The target is a bacterial UmuC domain-containing protein, a relative of the polymerases that copy DNA past damage. The sequence used here may be only one domain of it.

Target sequence: MIALIDGNNFYVSCERVFNPKLRNKPVVVLSNNDGAIVSRSNEAKALGIKMGQAFFEIKDLIKKYDIQYFSSNYELYGDMSARLMKCLETFSPEVEVYSIDEAFIDLSHIPKQKLNEIGWKIKNTVYQNTGIQCGVGISFTK

The binder is a 72-residue minibinder built from three helices.

Starting design: MTPRERAALLEFEKEGMKELAKLRFKKPKMSEEEGEKFVERMKKHLKEKYGVDLDEIESFSKLAKELLRLFQ

This is the structural model for those sequences.
């Protein structure tokens, strides 16, 4: 059994960890290269903001709904990624980094009856240690 | 910026952030030389894949410099 762990709206989640006033607000993170949306909160998604959309295309929405926006902070995201990945080491000796916010871990040593419990424990441990909400998917293959 | 240039730059950024995640997780430091080799490998790969010369994209220099700094 292989688990995939992925951070929910990872860049936005990182920004929210240190600014709790951003909770439940529409938040976006912008590419430093071209200003395109590279992460959006669920509130921003509900307003129709799309991944890859240019910042200037959403200026009216930003003003109307007080959308919070940030340039990408690579140092923060790298640090939070490392913290997330380190949490996963407590569940498996080998963590395969797939992206800044995604990793695979091998749960083959876990009885099938315990997999759901371990999935929830992973989510809770990551949240407790980092403040990042994540998804956990468990499958026979990647 | 053309769509192919945008795609290549995005892939460079994603691969750079993956590398940063690996470095920060295991806490090895990458030497300046090793970082520059990573950037050169990515430029070659993305030129082959997309037909794009990243050195001709103005924002690439800034992104590469930031990633190289973070790798150290």
């Amino acid at each position: 059994m292989i688990a995939l762990i992925d951070g929910n709206n990872f860049y936005v989640s990182c920004e929210r960890v240190f600014n709790p006033k951003l909770r439940n607000k529409p938040v976006v993170v912008l590419s430093n290269n071209d200003g395109a949306i590279v992460s959006r909160s669920n509130e921003a998604k509900a307003l129709g903001i799309k991944m890859g959309q240019a910042f200037f295309e959403i200026k009216d929405l930003i003003k109307k709904y007080d959308i919070q926006y940030f340039s990408s902070n690579y140092e923060l995201y790298g640090d939070m990624s490392a913290r997330l990945m380190k949490c996963l080491e407590t569940f498996s000796p080998e963590v395969e980094v797939y992206s800044i916010d995604e990793a695979f871990i091998d749960l083959s040593h876990i009885p099938k009856q315990k997999l759901n419990e371990i999935g929830w424990k992973i989510k809770n441990t990551v949240y407790q240690n980092t403040g990042i909400q994540c998804g956990v998917g468990i499958s026979f293959t990647k | 910026m053309t769509p192919r240039e945008r795609a290549a730059l995005l892939e460079f950024e994603k691969e750079g952030m993956k590398e940063l995640a690996k470095l920060r997780f295991k806490k090895p430091k990458m030497s300046e030389e090793e970082g520059e080799k990573f950037v050169e490998r990515m430029k070659k790969h993305l030129k082959e894949k997309y037909g794009v010369d990243l050195d001709e994209i103005e924002s690439f220099s800034k992104l590469a410099k930031e990633l190289l700094r973070l790798f150290q």

Two of the binder's helices met the target. Helix 1 did most of the work. Near its start, R6 formed a salt bridge with the target's D34 and L9 rested on N33. E13 hydrogen-bonded to N33 and Y74, and M17 sat against Y74 and I100. Further along, L20 and R24 lay over G78, A21 met I100, and K18 and K22 ran along the strand residues V97, Y98 and S99. F25 filled a pocket lined by M85, K86, E89, V95 and V97, beside a salt bridge from K26 to E89. Helix 3 added S59 on N33, with L63, E66 and L70 around Y74. Every structure and every effect on binding described here was computed by a prediction model; none was measured in a laboratory.

The first candidate combined M17L, F25L, S59G and R69Y. In the starting design M17 touched Y74 and I100, F25 filled its pocket, S59 sat on N33, and R69 only grazed E75. The candidate was inferior by the score, so the starting design remained the running best. L17 kept both of its predecessor's contacts, but L25 lost V97, G59 hardly reached N33, and Y69 had no lasting contact. A likely reason is that leucine, smaller than phenylalanine and not aromatic, filled the pocket less fully.

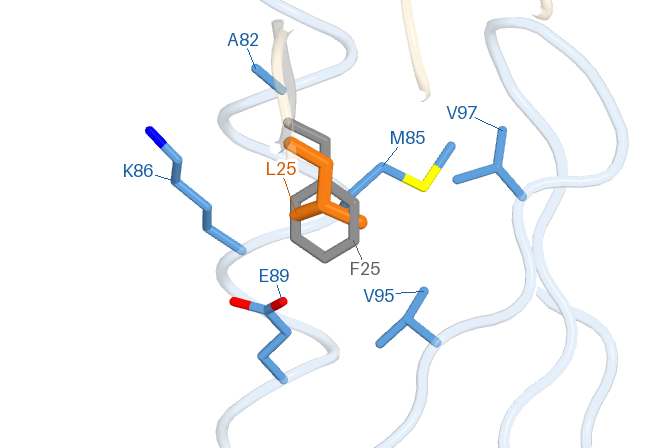
F25L, with the old side chain in gray, the new one in orange and target residues A82, M85, K86, E89, V95 and V97 in blue. Only one of the repeated predictions is pictured each time, with dashes for its possible hydrogen bonds; only those that persist from model to model count as bonds in the text.

Next came R24M, F25L and E66M, again on the starting design. R24 had covered G78, F25 its pocket, and E66 the ring of Y74. The modelled interface deteriorated sharply, and the edits were dropped. M24 reached D79 as well as G78, and M66 stayed on Y74, but L25 now missed both E89 and V97, and E13 lost its hydrogen bond to N33. Methionine at 24 also gave up a positive charge close to the acidic D79, which may have contributed.

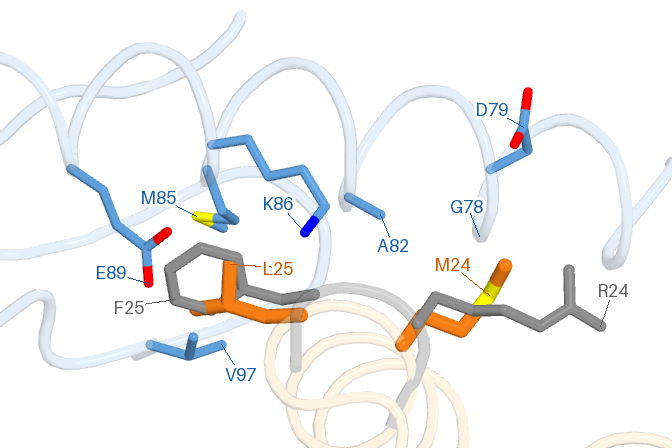
F25L and R24M beside target residues G78, D79, A82, M85, K86, E89 and V97.

L9F, S59T and L70F were then tried together. L9 and S59 both rested on N33, while L70 lay against Y74 and E75. This candidate was expected to be a weaker binder, and the running best stood. F9 moved to S31 and A36, T59 hydrogen-bonded to S31 and N32, and F70 held its old contacts. R6 swapped D34 for G52 and E57, and E13 lost both of its hydrogen bonds. Perhaps the bulkier ring at 9 did not fit where leucine had, and its neighbours moved with it.

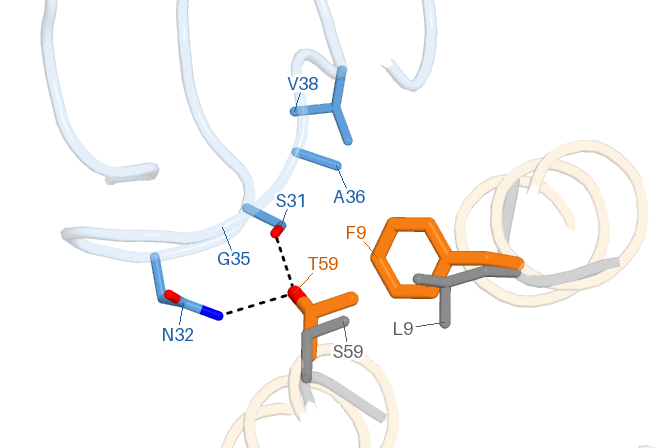
L9F and S59T near target residues S31, N32, G35, A36 and V38, with the old binder laid onto the new pose.

The following candidate carried M17S, L20F, S59L and L63F. The old residues touched Y74 and I100 (M17), G78 (L20), N33 (S59) and Y74 (L63). Binding was predicted to be greatly impaired, so nothing was carried forward. S17 hydrogen-bonded to Y11 and kept I100 but lost Y74. F20 gained Y74, F63 kept it, and L59 shifted to G35. R6 again left D34 for E57, and L9 came off N33. Serine's small, polar side chain probably made a poor replacement for methionine's greasy one.

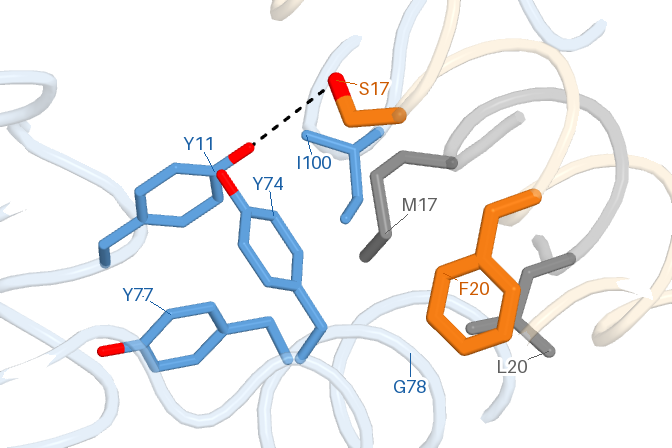
M17S and L20F with target residues Y11, Y74, Y77, G78 and I100.

R6Y, L9S, L20T and S59E came next, replacing the salt bridge to D34, two leucine contacts (on N33 and G78) and the serine on N33. The set was predicted to be severely damaging and was rejected. The model could not place this binder reliably, so there are no new contacts to interpret. One plausible factor is charge: R6Y removed the positive partner of D34.

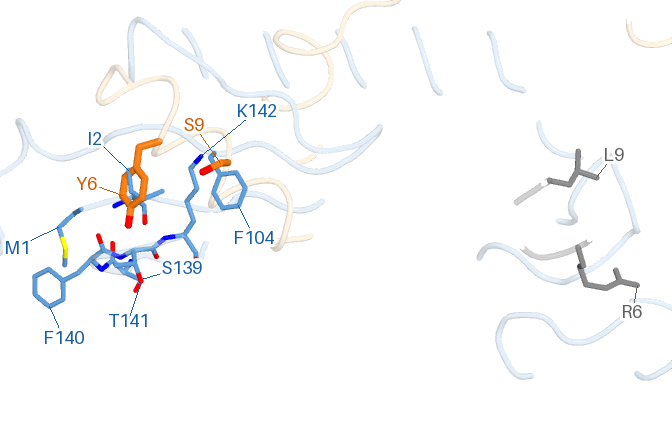
R6Y and L9S near target residues M1, I2, F104, S139, F140, T141 and K142, with the variant laid onto the earlier design's pose.

Another candidate joined M17F, L20F and A21G, three edits in the middle of helix 1, where the old residues met Y74, G78 and I100. By the score it was far inferior, and the running best was unchanged. Again no dependable placement emerged. Two added rings may have crowded the middle of the interface, while glycine tends to loosen a helix; the trial cannot separate these effects.

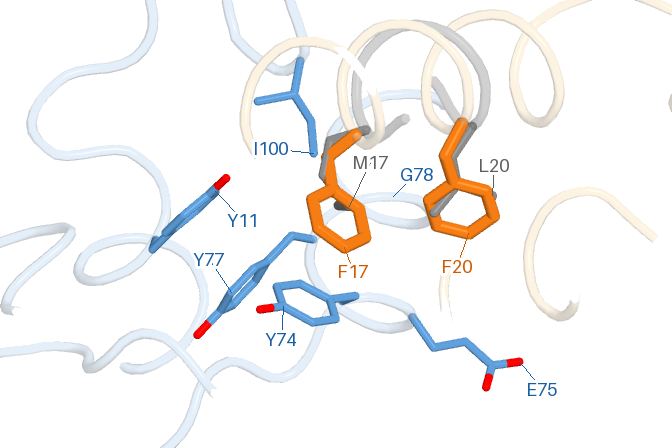
M17F and L20F with target residues Y11, Y74, E75, Y77, G78 and I100.

A21L, F25L and L70R followed. A21 touched I100, F25 filled its pocket, and L70 lay on Y74 and E75. The predicted effect was strongly damaging, and the edits were discarded. With no trustworthy pose, the cause stays open, though L70R did put a charge where a greasy side chain had lain against a tyrosine.

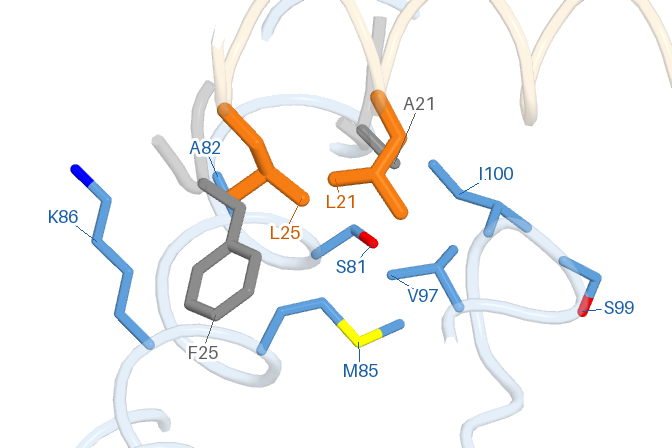
F25L and A21L with target residues S81, A82, M85, K86, V97, S99 and I100.

R6K, L20F, F25W and L70V kept the general character of each residue while changing its size or shape. The originals held D34, G78, the pocket, and Y74 with E75. Even so, the modelled interface was worse, and the running best held. W25 and V70 retained every contact, and F20 added Y74, but K6 hardly reached D34 and K18 lost Y98. Lysine has the same charge as arginine, so the weakened pairing at D34 may reflect its different shape and reach.

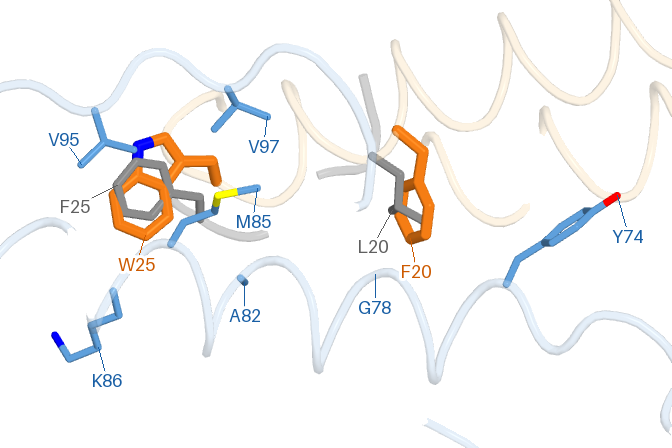
F25W and L20F with target residues Y74, G78, A82, M85, K86, V95 and V97.

K26R, K27G, F38W and F60Y were mostly edits away from the target: only K26 had a steady contact, its salt bridge with E89. This candidate was predicted to improve binding, and all four edits became part of the running best. R26 kept the salt bridge and added a hydrogen bond to the backbone of P93, while the unchanged R69 now paired with E75. Arginine can form more hydrogen bonds than lysine, which may have helped, but the other three edits could have mattered too.

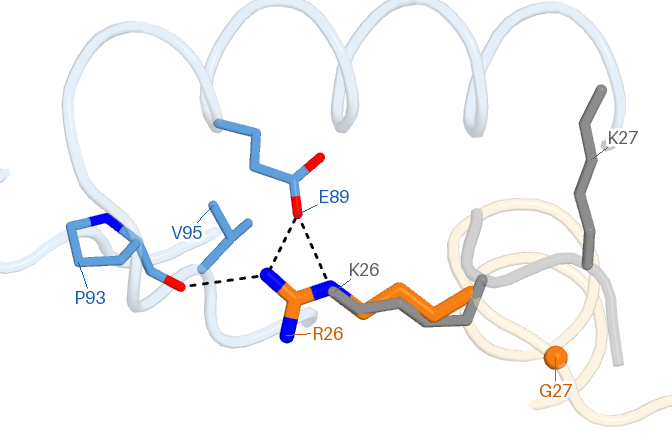
K26R and K27G with target residues E89, P93 and V95.

On that new background, M1Q, E13R, M17F and E66D were tested. M1 had grazed D34, E13 had hydrogen-bonded to N33 and Y74, M17 had met Y74 and I100, and E66 had lain on Y74. The set was predicted to be tolerated, scoring about level, and was not adopted. F17 kept both contacts and R13 kept N33, but D66 barely reached the target. R24 gained a salt bridge with E75, whereas R6 lost its own with D34, so gains and losses may roughly have cancelled.

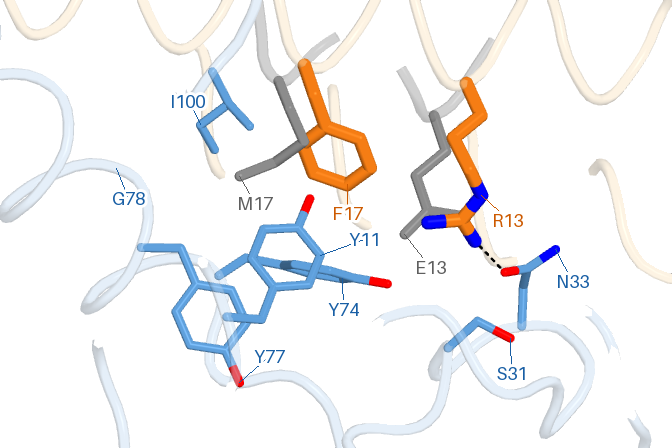
E13R and M17F with target residues Y11, S31, N33, Y74, Y77, G78 and I100.

K18E, L20Y, L63Y and R69H came next. K18 had touched Y98 and S99, L20 G78, L63 Y74, and R69 had its salt bridge with E75. The result was expected to be a much weaker binder, and the running best stayed put. E18 kept only S99 and H69 lost the salt bridge, though Y20 held G78 and Y63 added N33. The contacts do not fully explain so large a drop; the extra bulk and polarity of two tyrosines in place of leucines may be part of it.

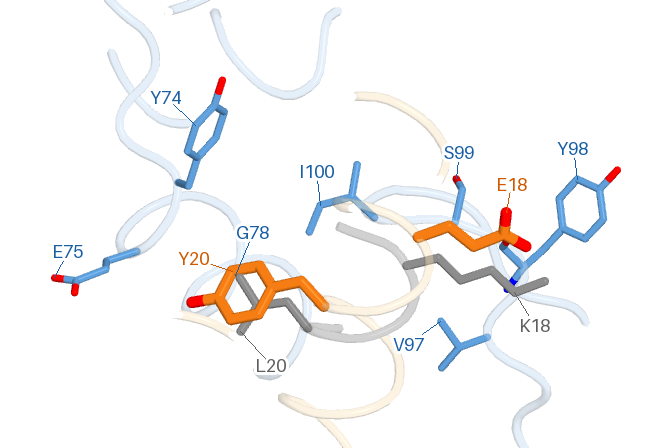
K18E and L20Y with target residues Y74, E75, G78, V97, Y98, S99 and I100.

With R6Q, R24M, S59N and L70F, the old contacts at stake were the D34 salt bridge, a loose brush of R24 past E75, G78, D79 and A82, S59 on N33, and L70 on Y74 and E75. The candidate ranked below the running best and was set aside. M24 settled on G78 and D79, and N59 and F70 kept their contacts. Q6 turned to the backbone of G52: being neutral, it could not form a salt bridge with D34, a probable cost.

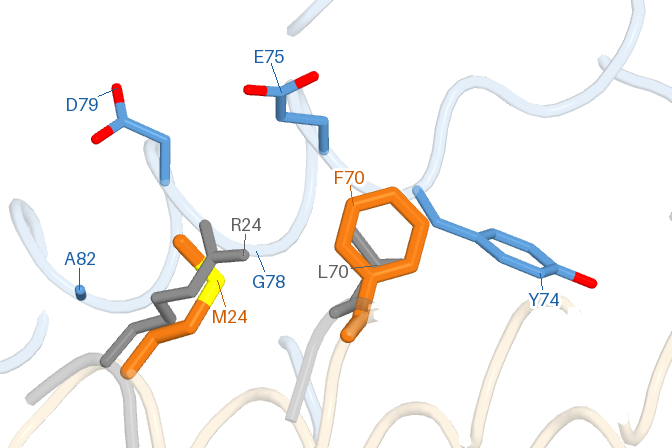
R24M and L70F with target residues Y74, E75, G78, D79 and A82.

E13D, V39A and S59A made three side chains smaller. E13 hydrogen-bonded to N33 and Y74, S59 rested on N33, and V39 did not touch the target. The trio was predicted to be advantageous and was carried forward. D13 kept both hydrogen bonds and A59 stayed on N33. R24 now lay on G78 and L67 on Y74, although R69 lost its salt bridge with E75. Shorter side chains may have allowed a closer fit, but no single edit can be credited.

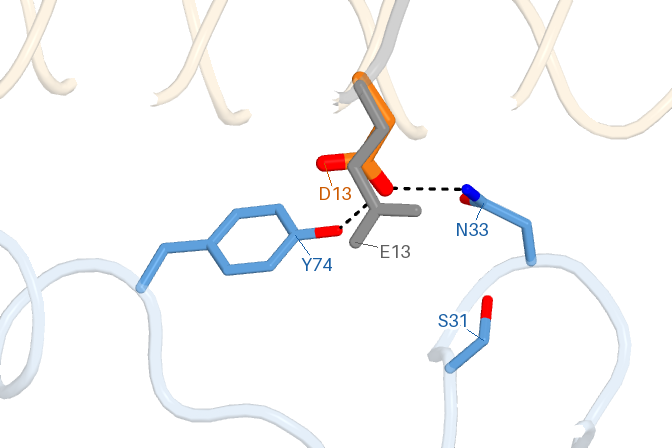
E13D with target residues S31, N33 and Y74.

L9F, R24D, L63I and L70Y were then applied to this improved design, in which L9 sat on N33, R24 lay on G78 and paired with D79, and L63 and L70 held Y74. The modelled interface deteriorated badly, and the edits were rejected. The whole binder shifted: F9 went to S31 and A36, as it had before, and R6 lost D34. I63 and Y70 still touched Y74, but D24 set a negative charge near D79, where repulsion is likely.

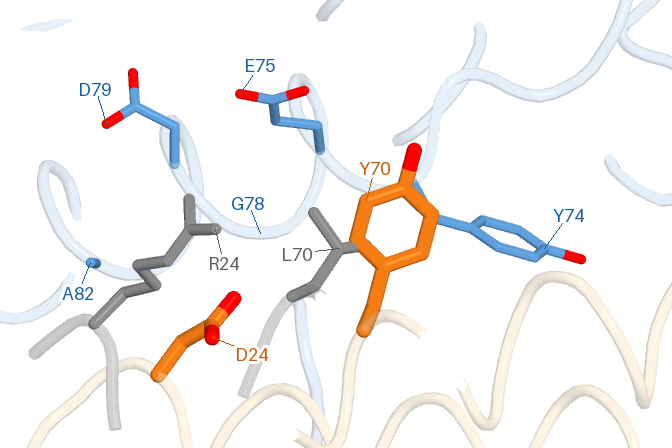
R24D and L70Y with target residues Y74, E75, G78, D79 and A82.

K22A, R24K, F25H and E66L followed. K22 had touched V97, R24 had G78 and D79, F25 had its pocket, and E66 had only grazed Y74. Binding was predicted to be heavily impaired, leaving the running best in place. No reliable pose was available to show why. Histidine is smaller and more polar than phenylalanine, so it would probably suit that largely greasy pocket less well.

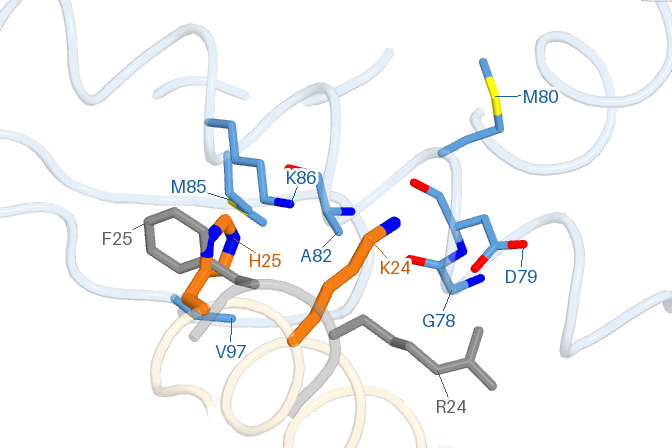
F25H and R24K near target residues G78, D79, M80, A82, M85, K86 and V97, with the variant laid onto the earlier design's pose.

The last candidate brought L9M, A21P and K22Y to residues that had met N33, I100 and V97. It was far inferior by the score and was not kept. The model again found no dependable placement. Proline disrupts helices, and A21 lies within helix 1, so that edit is a natural suspect, though not an isolated one.

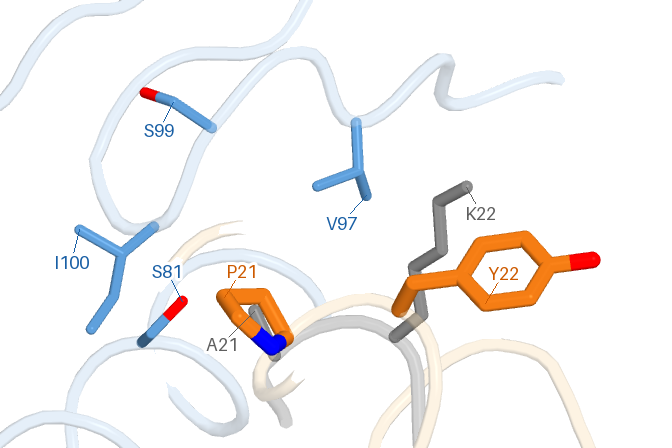
A21P and K22Y with target residues S81, V97, S99 and I100.

The overall best was therefore the design carrying K26R, K27G, F38W and F60Y, then E13D, V39A and S59A. It was predicted to bind better than the start.

Final design: MTPRERAALLEFDKEGMKELAKLRFRGPKMSEEEGEKWAERMKKHLKEKYGVDLDEIEAYSKLAKELLRLFQ

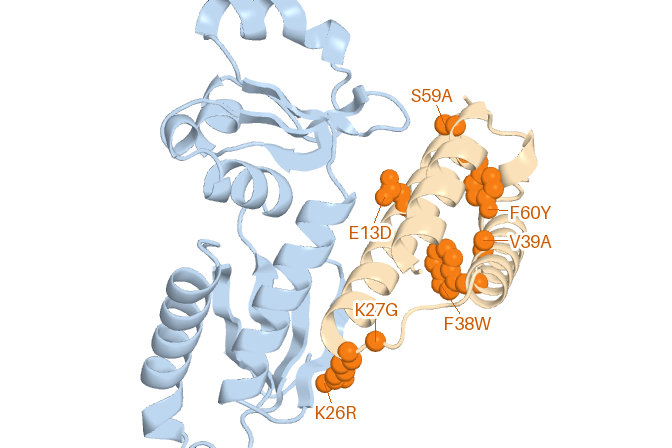
The whole final complex, with the target in pale blue, the binder in pale orange and the side chains that differ from the start as orange spheres.

What does this target want from a binder? The predictions favor a helix with a greasy, well-fitted face. F25 belongs in the pocket around M85, K86, V95 and V97: leucine, histidine and even tryptophan appeared only in candidates that lost ground. Leucine is favored at 9, 20, 63 and 70, against N33, G78 and Y74, and added rings there never accompanied a gain. Alanine is favored at 21, facing I100, where glycine, leucine and proline all came with large losses. Methionine suits 17, though phenylalanine was tolerated there once.

Around that face, charge should match. Arginine is favored at 6 opposite D34 and at 24 near D79, and an acidic residue at 24 looks especially risky. At 13, a short acidic side chain can serve N33 and Y74, and at 59 a small alanine fits beside N33. Arginine at 26 came with a gain, but its salt bridge with E89 is not among the final model's contacts, so that lesson is weaker. Since edits always came in groups, these are preferences to test one at a time, not settled rules.